A phenylalanine on a helix rich in glutamates marks this site on a phosphopantetheine-binding protein from Pseudomonas. The binder is an antibody Fv.

Target sequence: MAIVLEREVIEEFLLESLADLLEVPATELATDVAFDRYGIDSASVVELTAKLQTLVGRKLDATLLYDHPTIETLSTYLASDGE

Starting design: VH: QVQLVQSGAEVKKPGSSVKVSCKASGGTSPYYRIGWVRQAPGQGLEWVGSVENITGITNYARKFQGRVTITADKSSNIAYMELTSLRFEDTAVYYCAREGFVLRRRGTGRRGRYLDVWGQGTTVTVSS VL: QSALTQPPSASGSPGQSVTISCTGTYNDVGDLDYVSWYQQHAGKVPKLMIFEVSKRPSGVPDRFSGSKSGNTASLTVSGLQAEDEADYYCSSFDDYNRQIVFGGGTKLTVL

Modelled complex:
């Protein structure tokens, strides 16, 4: 059974994960800017998707970050799709 | 009613290592962060670092970078702080505490964090 | 030097009000929009008294209040009681460096 997390928890996790992955301060990341604007590459997309699978406890589509391309839209999707 | 229970007091020699545990129980949130705060005798509070319990992402205070390792065991709800190359000035009470968070407002401000539940503390004495 | 500056001591008589200040050294270090306050009696663990500037956790009496103005946050203890004698620490999160920062602490004495 998948773990249902609040959107705010997922947003906090995304900010920490992206800051760590991109090696930038979290203050340089905006929740409404597309991930590709930060220069995220294919390897980083795979890594972030794997971290998100661990967080939510369920498999996630390979297209996840393309379908939900900002911290805001992705956290909203993951909070609503935890059934 | 989250409770944090820490391992017992330690007496260590200079140059050795210490590993303190912090078991979380009674919480309802599946996601949390455990921070570590130390207090030397007669001194103030000093944050050491933290870990989140699901994937093990850490933040360390710059002062401790390279000497501290903080981990979390998701299956047991136990967090650990290991401090290596101990010095006399590492003598302190080491607290674990759960870190709450506050999201930044869209387009403005910064995130907030605070320490809402504290463990009882673990005294570490570094003595020859 | 701490990025959050507190007076080392404060005092008041029973029934009066005392205010303890916490000033950020630079605007972008220790964001005071989310300051928290901790009480620590001698030999005891710290306890969260105020978070997000002015919010009280359950069980903290309403005579403890928090506010901020500019880069200074304040903890006010009204109706001062003998058991309020303790050390008080402010804290903030330095989001740029992803670190929690504490003030140096204020020893509150009840006369």
């Amino acid at each position: 059974m998948a773990i249902v997390l609040e959107r705010e928890v997922i947003e906090e996790f995304l900010l920490e994960s992206l800051a760590d992955l991109l090696e930038v301060p979290a203050t340089e990341l905006a929740t409404d800017v597309a991930f590709d604007r930060y220069g995220i590459d294919s390897a980083s997309v795979v890594e972030l998707t794997a971290k998100l699978q661990t967080l939510v406890g369920r498999k996630l589509d390979a297209t996840l970050l393309y379908d939900h391309p900002t911290i805001e839209t992705l956290s909203t999707y993951l909070a609503s799709d935890g059934e | 009613q989250v409770q944090l229970v820490q391992s017992g007091a330690e007496v260590k020699k200079p140059g050795s290592s210490v590993k303190v545990s912090c078991k979380a129980s009674g919480g309802t949130s599946p996601y949390y962060r455990i921070g570590w705060v130390r207090q030397a005798p007669g001194q103030g509070l000093e944050w050491v670092g933290s870990v989140e319990n699901i994937t093990g992402i850490t933040n360390y205070a710059r002062k401790f970078q390279g000497r501290v390792t903080i981990t979390a065991d998701k299956s047991s709800n136990i967090a650990y702080m290991e401090l290596t190359s101990l010095r006399f000035e590492d003598t302190a009470v080491y607290y674990c505490a759960r870190e709450g968070f506050v999201l930044r407002r869209r387009g403005t401000g910064r995130r907030g964090r605070y320490l809402d539940v504290w463990g009882q503390g673990t005294t570490v004495t570094v003595s020859s | 030097q701490s990025a959050l500056t507190q007076p080392p001591s404060a005092s008041g008589s029973p029934g009066q009000s005392v205010t303890i200040s916490c000033t950020g050294t630079y605007n972008d270090v220790g964001d005071l929009d989310y300051v928290s306050w901790y009480q620590q009696h001698a030999g005891k663990v710290p306890k969260l008294m105020i978070f997000e500037v002015s919010k009280r956790p359950s069980g903290v009496p309403d005579r403890f209040s928090g506010s901020k103005s500019g880069n200074t946050a304040s903890l006010t203890v009204s109706g001062l009681q003998a058991e309020d004698e303790a050390d008080y620490y402010c804290s903030s999160f330095d989001d740029y460096n992803r670190q929690i920062v504490f003030g140096g602490g204020t020893k509150l004495t009840v006369l």

Binder residues carry H: for the heavy chain or L: for the light chain, while target residues, such as that phenylalanine, F13, have no prefix. Numbering runs sequentially along each chain. All structures and outcomes here are computational estimates, and none has been measured. Each mutant is made from and compared with the working design, the best one so far.

## Mutant 1

What does a neutral methionine do in CDR-H2, in H:E52M?

Prediction: The mutation is predicted to be very harmful. H:E52 only grazes F13, yet the mutant yields no reliable model of the complex. So faint a contact does not explain the loss.

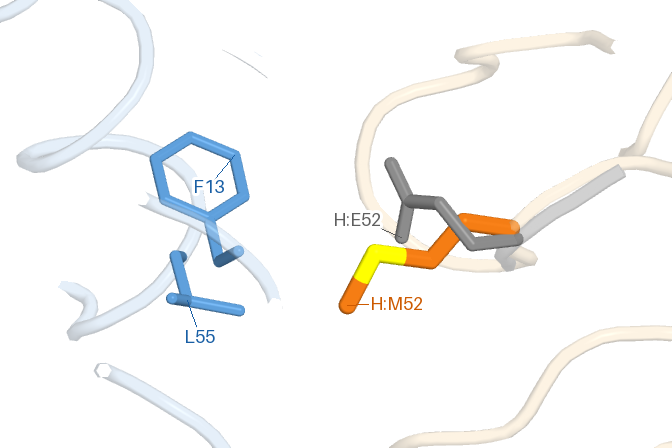
H:E52M near F13 and L55, with the old side chain gray, the new one orange and target residues blue. The close-ups each come from a single predicted structure, whose polar contacts are dashed; the description keeps to bonds found in a majority of the models.

## Mutant 2

What if H:E52R reverses the charge there?

Prediction: This too is predicted to be very harmful. The light touch on F13 gives way to an uncertain binding mode. Since both replacements fail, the glutamate may help shape the binder's own loops.

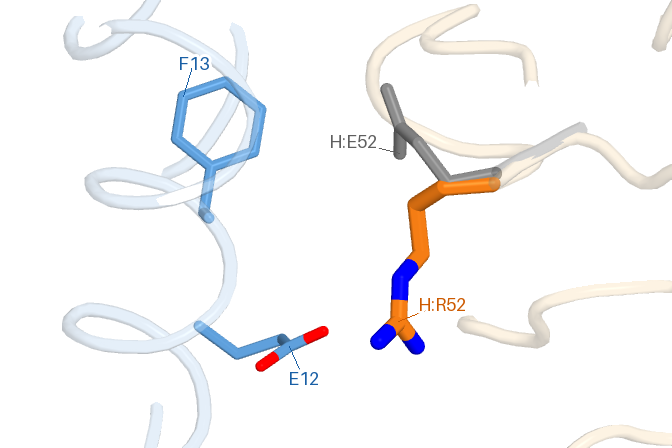
H:E52R laid onto the earlier design's pose, beside E12 and F13.

## Mutant 3

How does H:L103Y, an aromatic ring in CDR-H3, fare?

Prediction: It is predicted to be strongly harmful. The leucine lies against E8, E11 and E12, probably along their carbon stems. With tyrosine, the binder cannot be placed confidently, perhaps because the ring is too bulky.

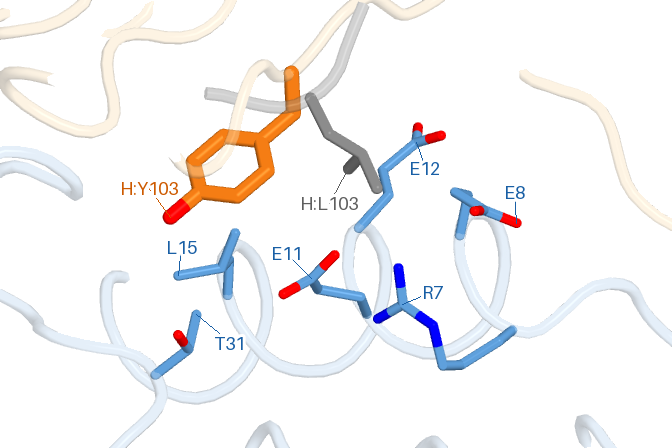
H:L103Y among E8, E11, E12 and L15.

## Mutant 4

And if H:L103G removes that side chain?

Prediction: Removal is also predicted to be very harmful. Glycine has nothing to lay against the glutamates, and no dependable complex emerges. Lost packing or a looser loop could be responsible.

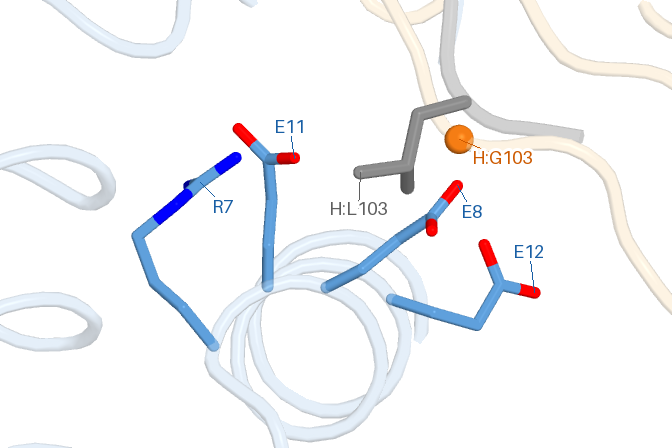
H:L103G facing R7, E8, E11 and E12.

## Mutant 5

What comes of a smaller, polar residue in CDR-H2, H:I54T?

Prediction: The change is predicted to be harmful. Threonine still meets T54 and L55, but likely offers them less nonpolar surface than isoleucine does. Elsewhere, L:R98 loses its salt bridge to E16.

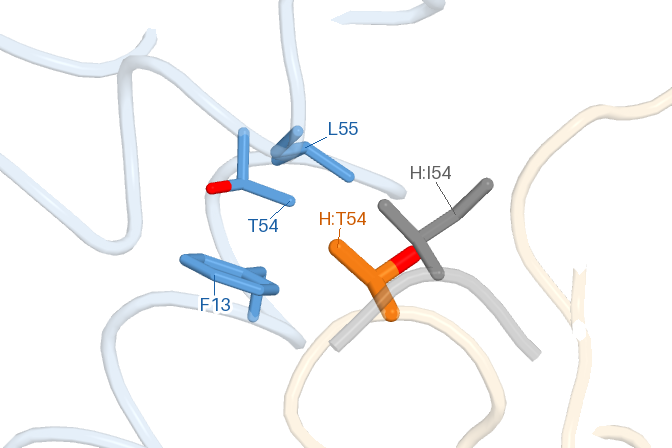
H:I54T with F13, T54 and L55.

## Mutant 6

What happens when H:P30V replaces the proline in CDR-H1?

Prediction: The mutation is predicted to be helpful, and it enters the working design. Proline touches I3 and L5, valine only I3. However, H:T55 now reaches L55, H:I57 reaches K51, and the H:G107 backbone hydrogen-bonds to T31. Releasing proline's constraint may let the loops settle better.

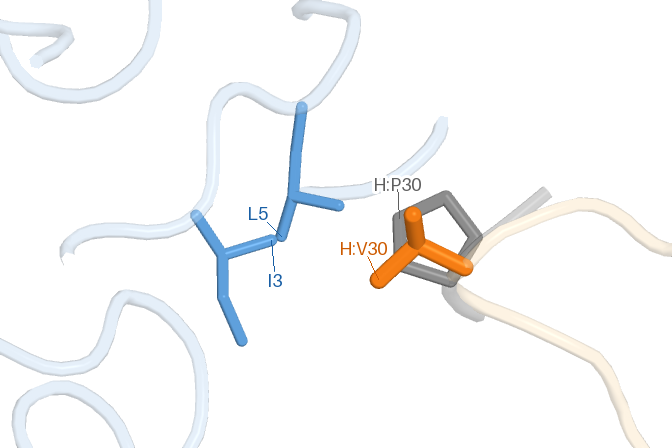
H:P30V next to I3 and L5.

## Mutant 7

What does the CDR-H3 pair H:L103N/H:G109F do?

Prediction: Together they are predicted to be very harmful. Asparagine merely brushes E11, E12 and L15, giving up leucine's close fit. H:F109 contacts E11, L15, L29, A30, T31 and I71, but glycine's backbone hydrogen bond to L29 goes, as does that from H:G107 to T31. H:R105 gains a salt bridge to E11 while nearing the like-charged R7. The new contacts apparently cannot repay the losses, though neither mutation can be blamed alone.

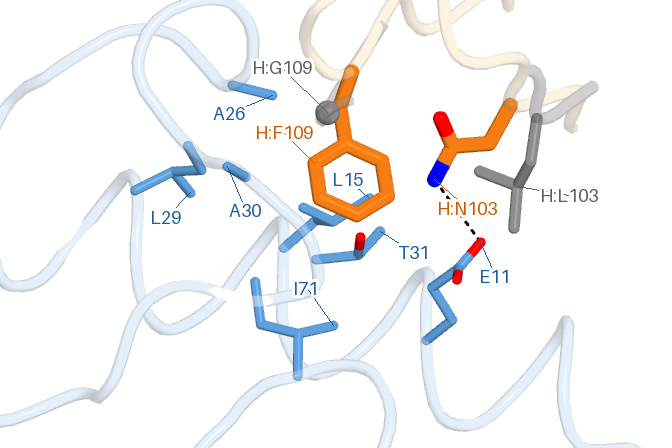
H:L103N/H:G109F with target residues including E11, L15, L29 and T31.

## Mutant 8

How about H:I57V/H:G109E, which trims a CDR-H2 side chain and adds an acid to CDR-H3?

Prediction: This pair is predicted to be harmful. H:I57 rests on F13 and K51, whereas valine only skims F13 and D20. H:E109 hardly reaches T27, and the backbone bonds from H:G109 and H:G107 vanish again, although H:R104 gains bonds to the A26 and L29 backbones. Either mutation could be the cause.

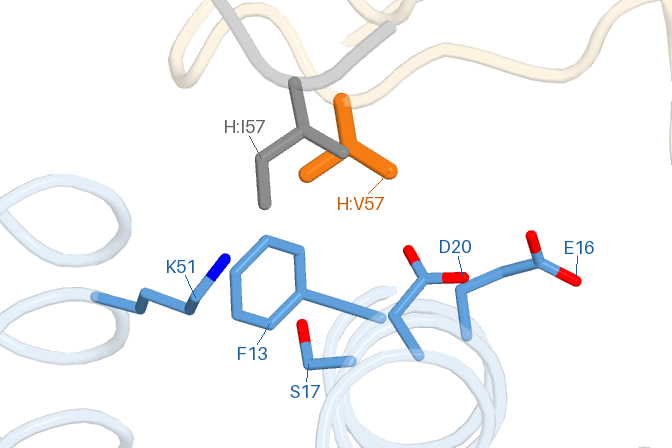
H:I57V near F13, D20 and K51.

## Mutant 9

What is the effect of a positive charge in CDR-L3, L:Y96K?

Prediction: Lysine is predicted to be harmful here. Both side chains contact P25, but a flat ring probably suits proline better than a flexible chain. Farther off, H:V30 loses touch with I3.

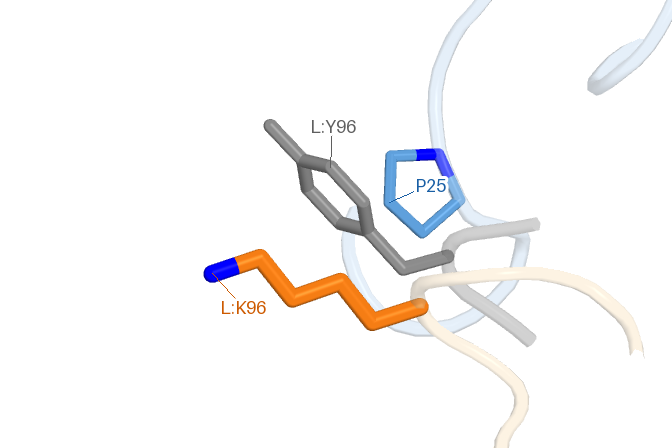
L:Y96K beside P25.

## Mutant 10

What if H:Y31F/H:F101Y takes a hydroxyl from CDR-H1 and adds one to CDR-H3?

Prediction: The exchange is predicted to be severely harmful. Beforehand, H:Y31 sits on V9 and L55, and H:F101 on E8, V9 and E12. Afterwards there is no trustworthy model to show which change matters.

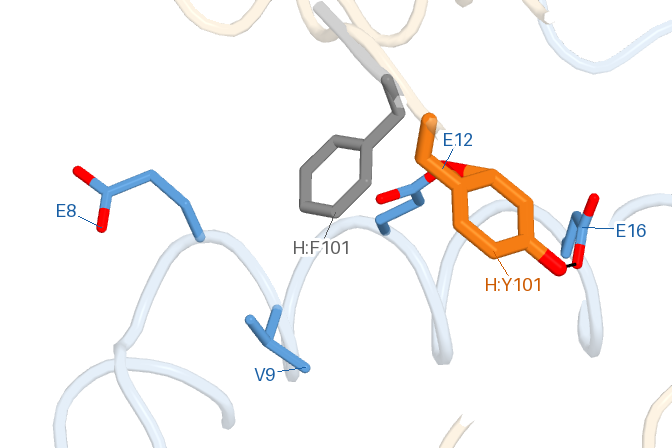
H:F101Y with E8, V9, E12 and E16.

## Mutant 11

How does H:S29K/H:V102F, enlarging residues in those same loops, turn out?

Prediction: It is predicted to be harmful. Neither position holds a steady contact with the target before or after, so the contacts leave this unexplained.

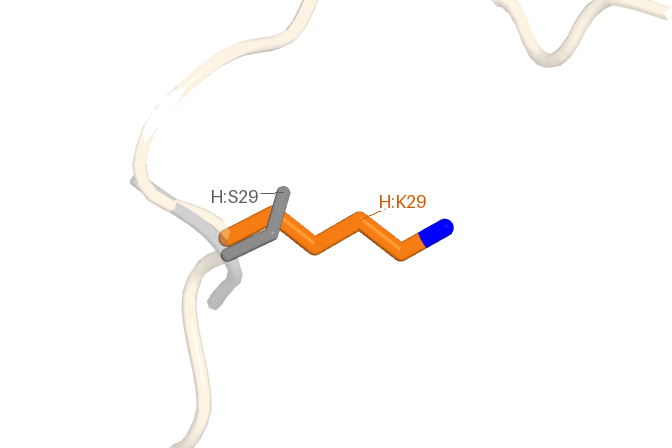
H:S29K, with no target residue close enough to draw.

## Mutant 12

What does a large ring do in CDR-H2, in H:I54W?

Prediction: Tryptophan is predicted to be very harmful. Isoleucine fits against T54 and L55, while the mutant finds no convincing placement. Taken with H:I54T, this suggests a spot suited to a medium nonpolar side chain.

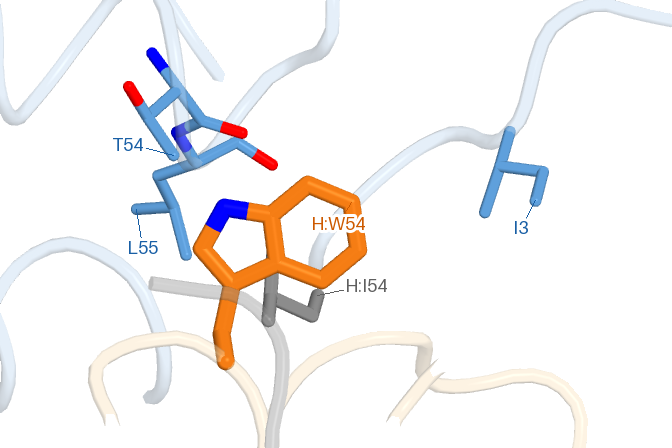
H:I54W near I3, T54 and L55.

## Mutant 13

And a ring one position along, H:T55Y?

Prediction: This is predicted to be harmful. Threonine contacts F13, T54 and L55, whereas tyrosine leans on K51 and hydrogen-bonds to E47. H:I57 leaves F13 and K51, and H:N59 loses its hydrogen bond to E16. Gains elsewhere, including H:Y31 on F13 and an H:R33 salt bridge to E16, seem not to compensate.

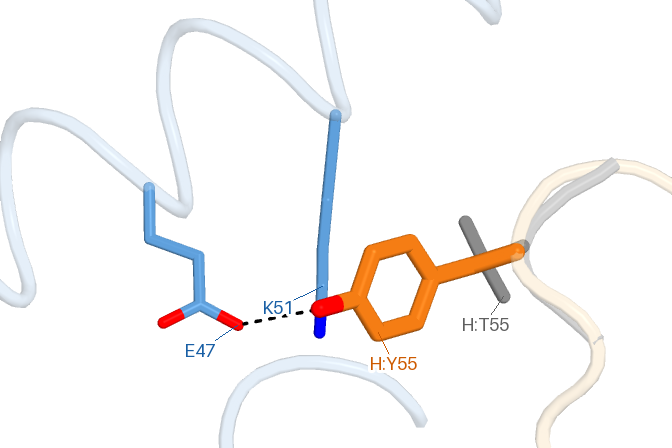
H:T55Y with E47 and K51, the old binder laid onto the new pose.

## Mutant 14

What follows when H:Y31I puts a branched side chain in CDR-H1?

Prediction: The swap is predicted to be strongly harmful. Tyrosine spans V9 and L55, and without it the complex cannot be modelled reliably. Isoleucine may lack the ring's reach and flat face.

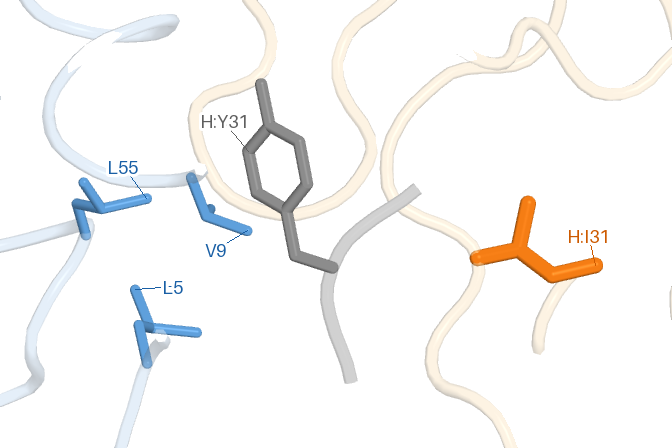
H:Y31I laid onto the earlier design's pose, by L5, V9 and L55.

## Mutant 15

What if H:T55S removes a methyl group from CDR-H2?

Prediction: Serine is predicted to be helpful, and joins H:P30V in the working design. It keeps F13 and trades T54 and L55 for K51. H:Y31 and H:E52 close in on F13 and H:R33 pairs with E16, while H:I57 releases F13 and K51 and H:N59 releases E16. Most of these shifts also accompany H:T55Y, so the difference may be that small serine permits them while staying on F13.

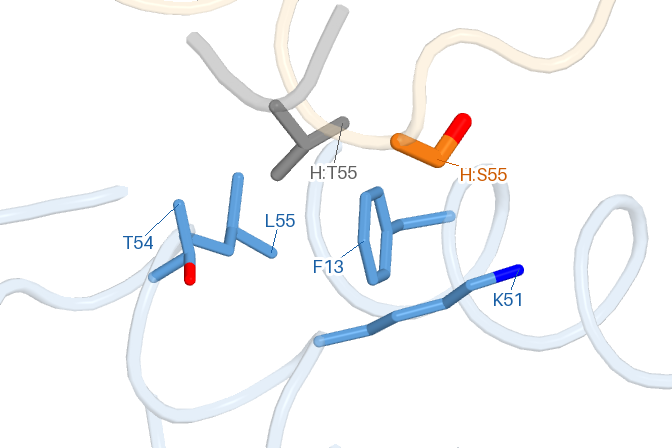
H:T55S among F13, K51, T54 and L55.

## Mutant 16

What results from replacing two CDR-H3 arginines, H:R105G/H:R110H?

Prediction: The pair is predicted to be helpful, and the working design takes both. H:R105 has no steady partner, while glycine just reaches E11. Histidine settles against T27, which H:R110 only grazes. Closer packing or a more pliable loop might account for the gain, but the two mutations cannot be separated.

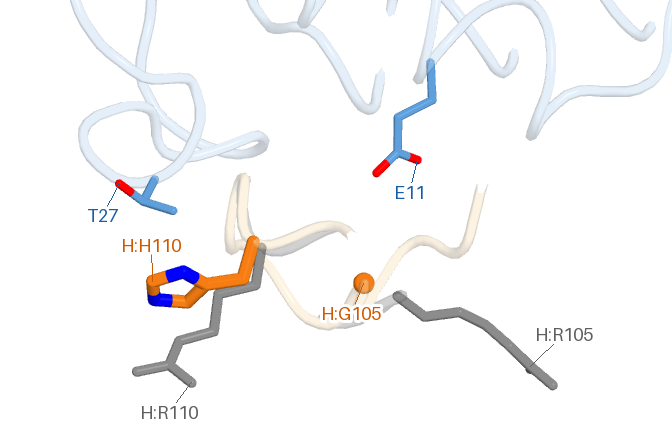
H:R105G/H:R110H with E11 and T27.

## Mutant 17

How does a polar ring fare in CDR-H3, in H:L103H?

Prediction: Histidine is predicted to be harmful. It hydrogen-bonds to E11 and lies against E11 and L15, but gives up leucine's contacts with E8 and E12. Fit along the helix appears to outweigh the added bond.

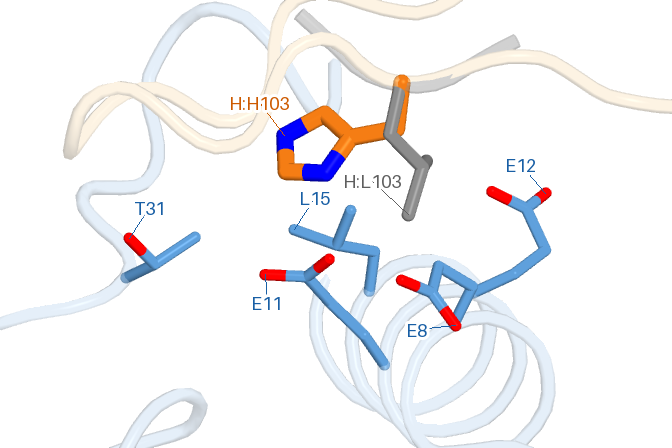
H:L103H near E8, E11, E12 and L15.

## Mutant 18

What happens when H:F101N puts a small amide in CDR-H3?

Prediction: It is predicted to be very harmful. Phenylalanine covers E8, V9 and E12, and with asparagine no credible complex remains. The broad nonpolar face probably anchors the loop.

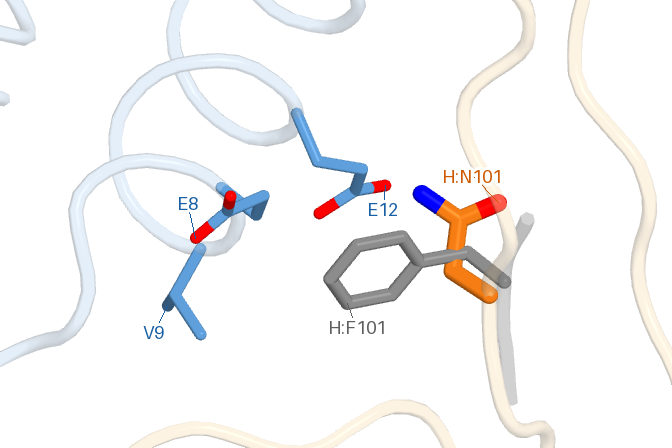
H:F101N facing E8, V9 and E12.

## What the target wants

The best design carries H:P30V/H:T55S/H:R105G/H:R110H and is predicted to be far better than the start.

Final design: VH: QVQLVQSGAEVKKPGSSVKVSCKASGGTSVYYRIGWVRQAPGQGLEWVGSVENISGITNYARKFQGRVTITADKSSNIAYMELTSLRFEDTAVYYCAREGFVLRGRGTGHRGRYLDVWGQGTTVTVSS VL: QSALTQPPSASGSPGQSVTISCTGTYNDVGDLDYVSWYQQHAGKVPKLMIFEVSKRPSGVPDRFSGSKSGNTASLTVSGLQAEDEADYYCSSFDDYNRQIVFGGGTKLTVL

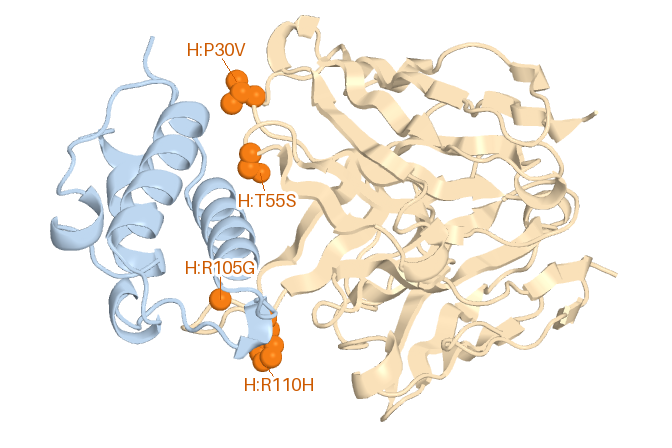
The whole final complex, with the target pale blue, the binder pale orange and side chains that differ from the start as orange spheres.

The predictions favor well-fitted nonpolar side chains, even on this acidic target. Phenylalanine at H:101 and leucine at H:103 cover the helix from E8 to E12. Tyrosine at H:31 and isoleucine at H:54 cover the patch around F13 and L55, with a small serine at H:55 and glutamate kept at H:52. Valine is preferred to proline at H:30, and tyrosine to lysine at L:96.

Positive charge appears most useful where it has a partner: H:R33 pairs with E16, and H:R111 and H:R113 with E12 and E16, though no mutant tests these directly. The arginines at H:105 and H:110, which lack such partners, are better replaced together by glycine and histidine. The models also favor keeping the glycines at H:107 and H:109, whose backbones bond to T31 and L29.

The predictions argue against large rings at H:54, H:55 and H:103, against removing the rings at H:31 and H:101, and against trading a snug nonpolar fit for a polar contact.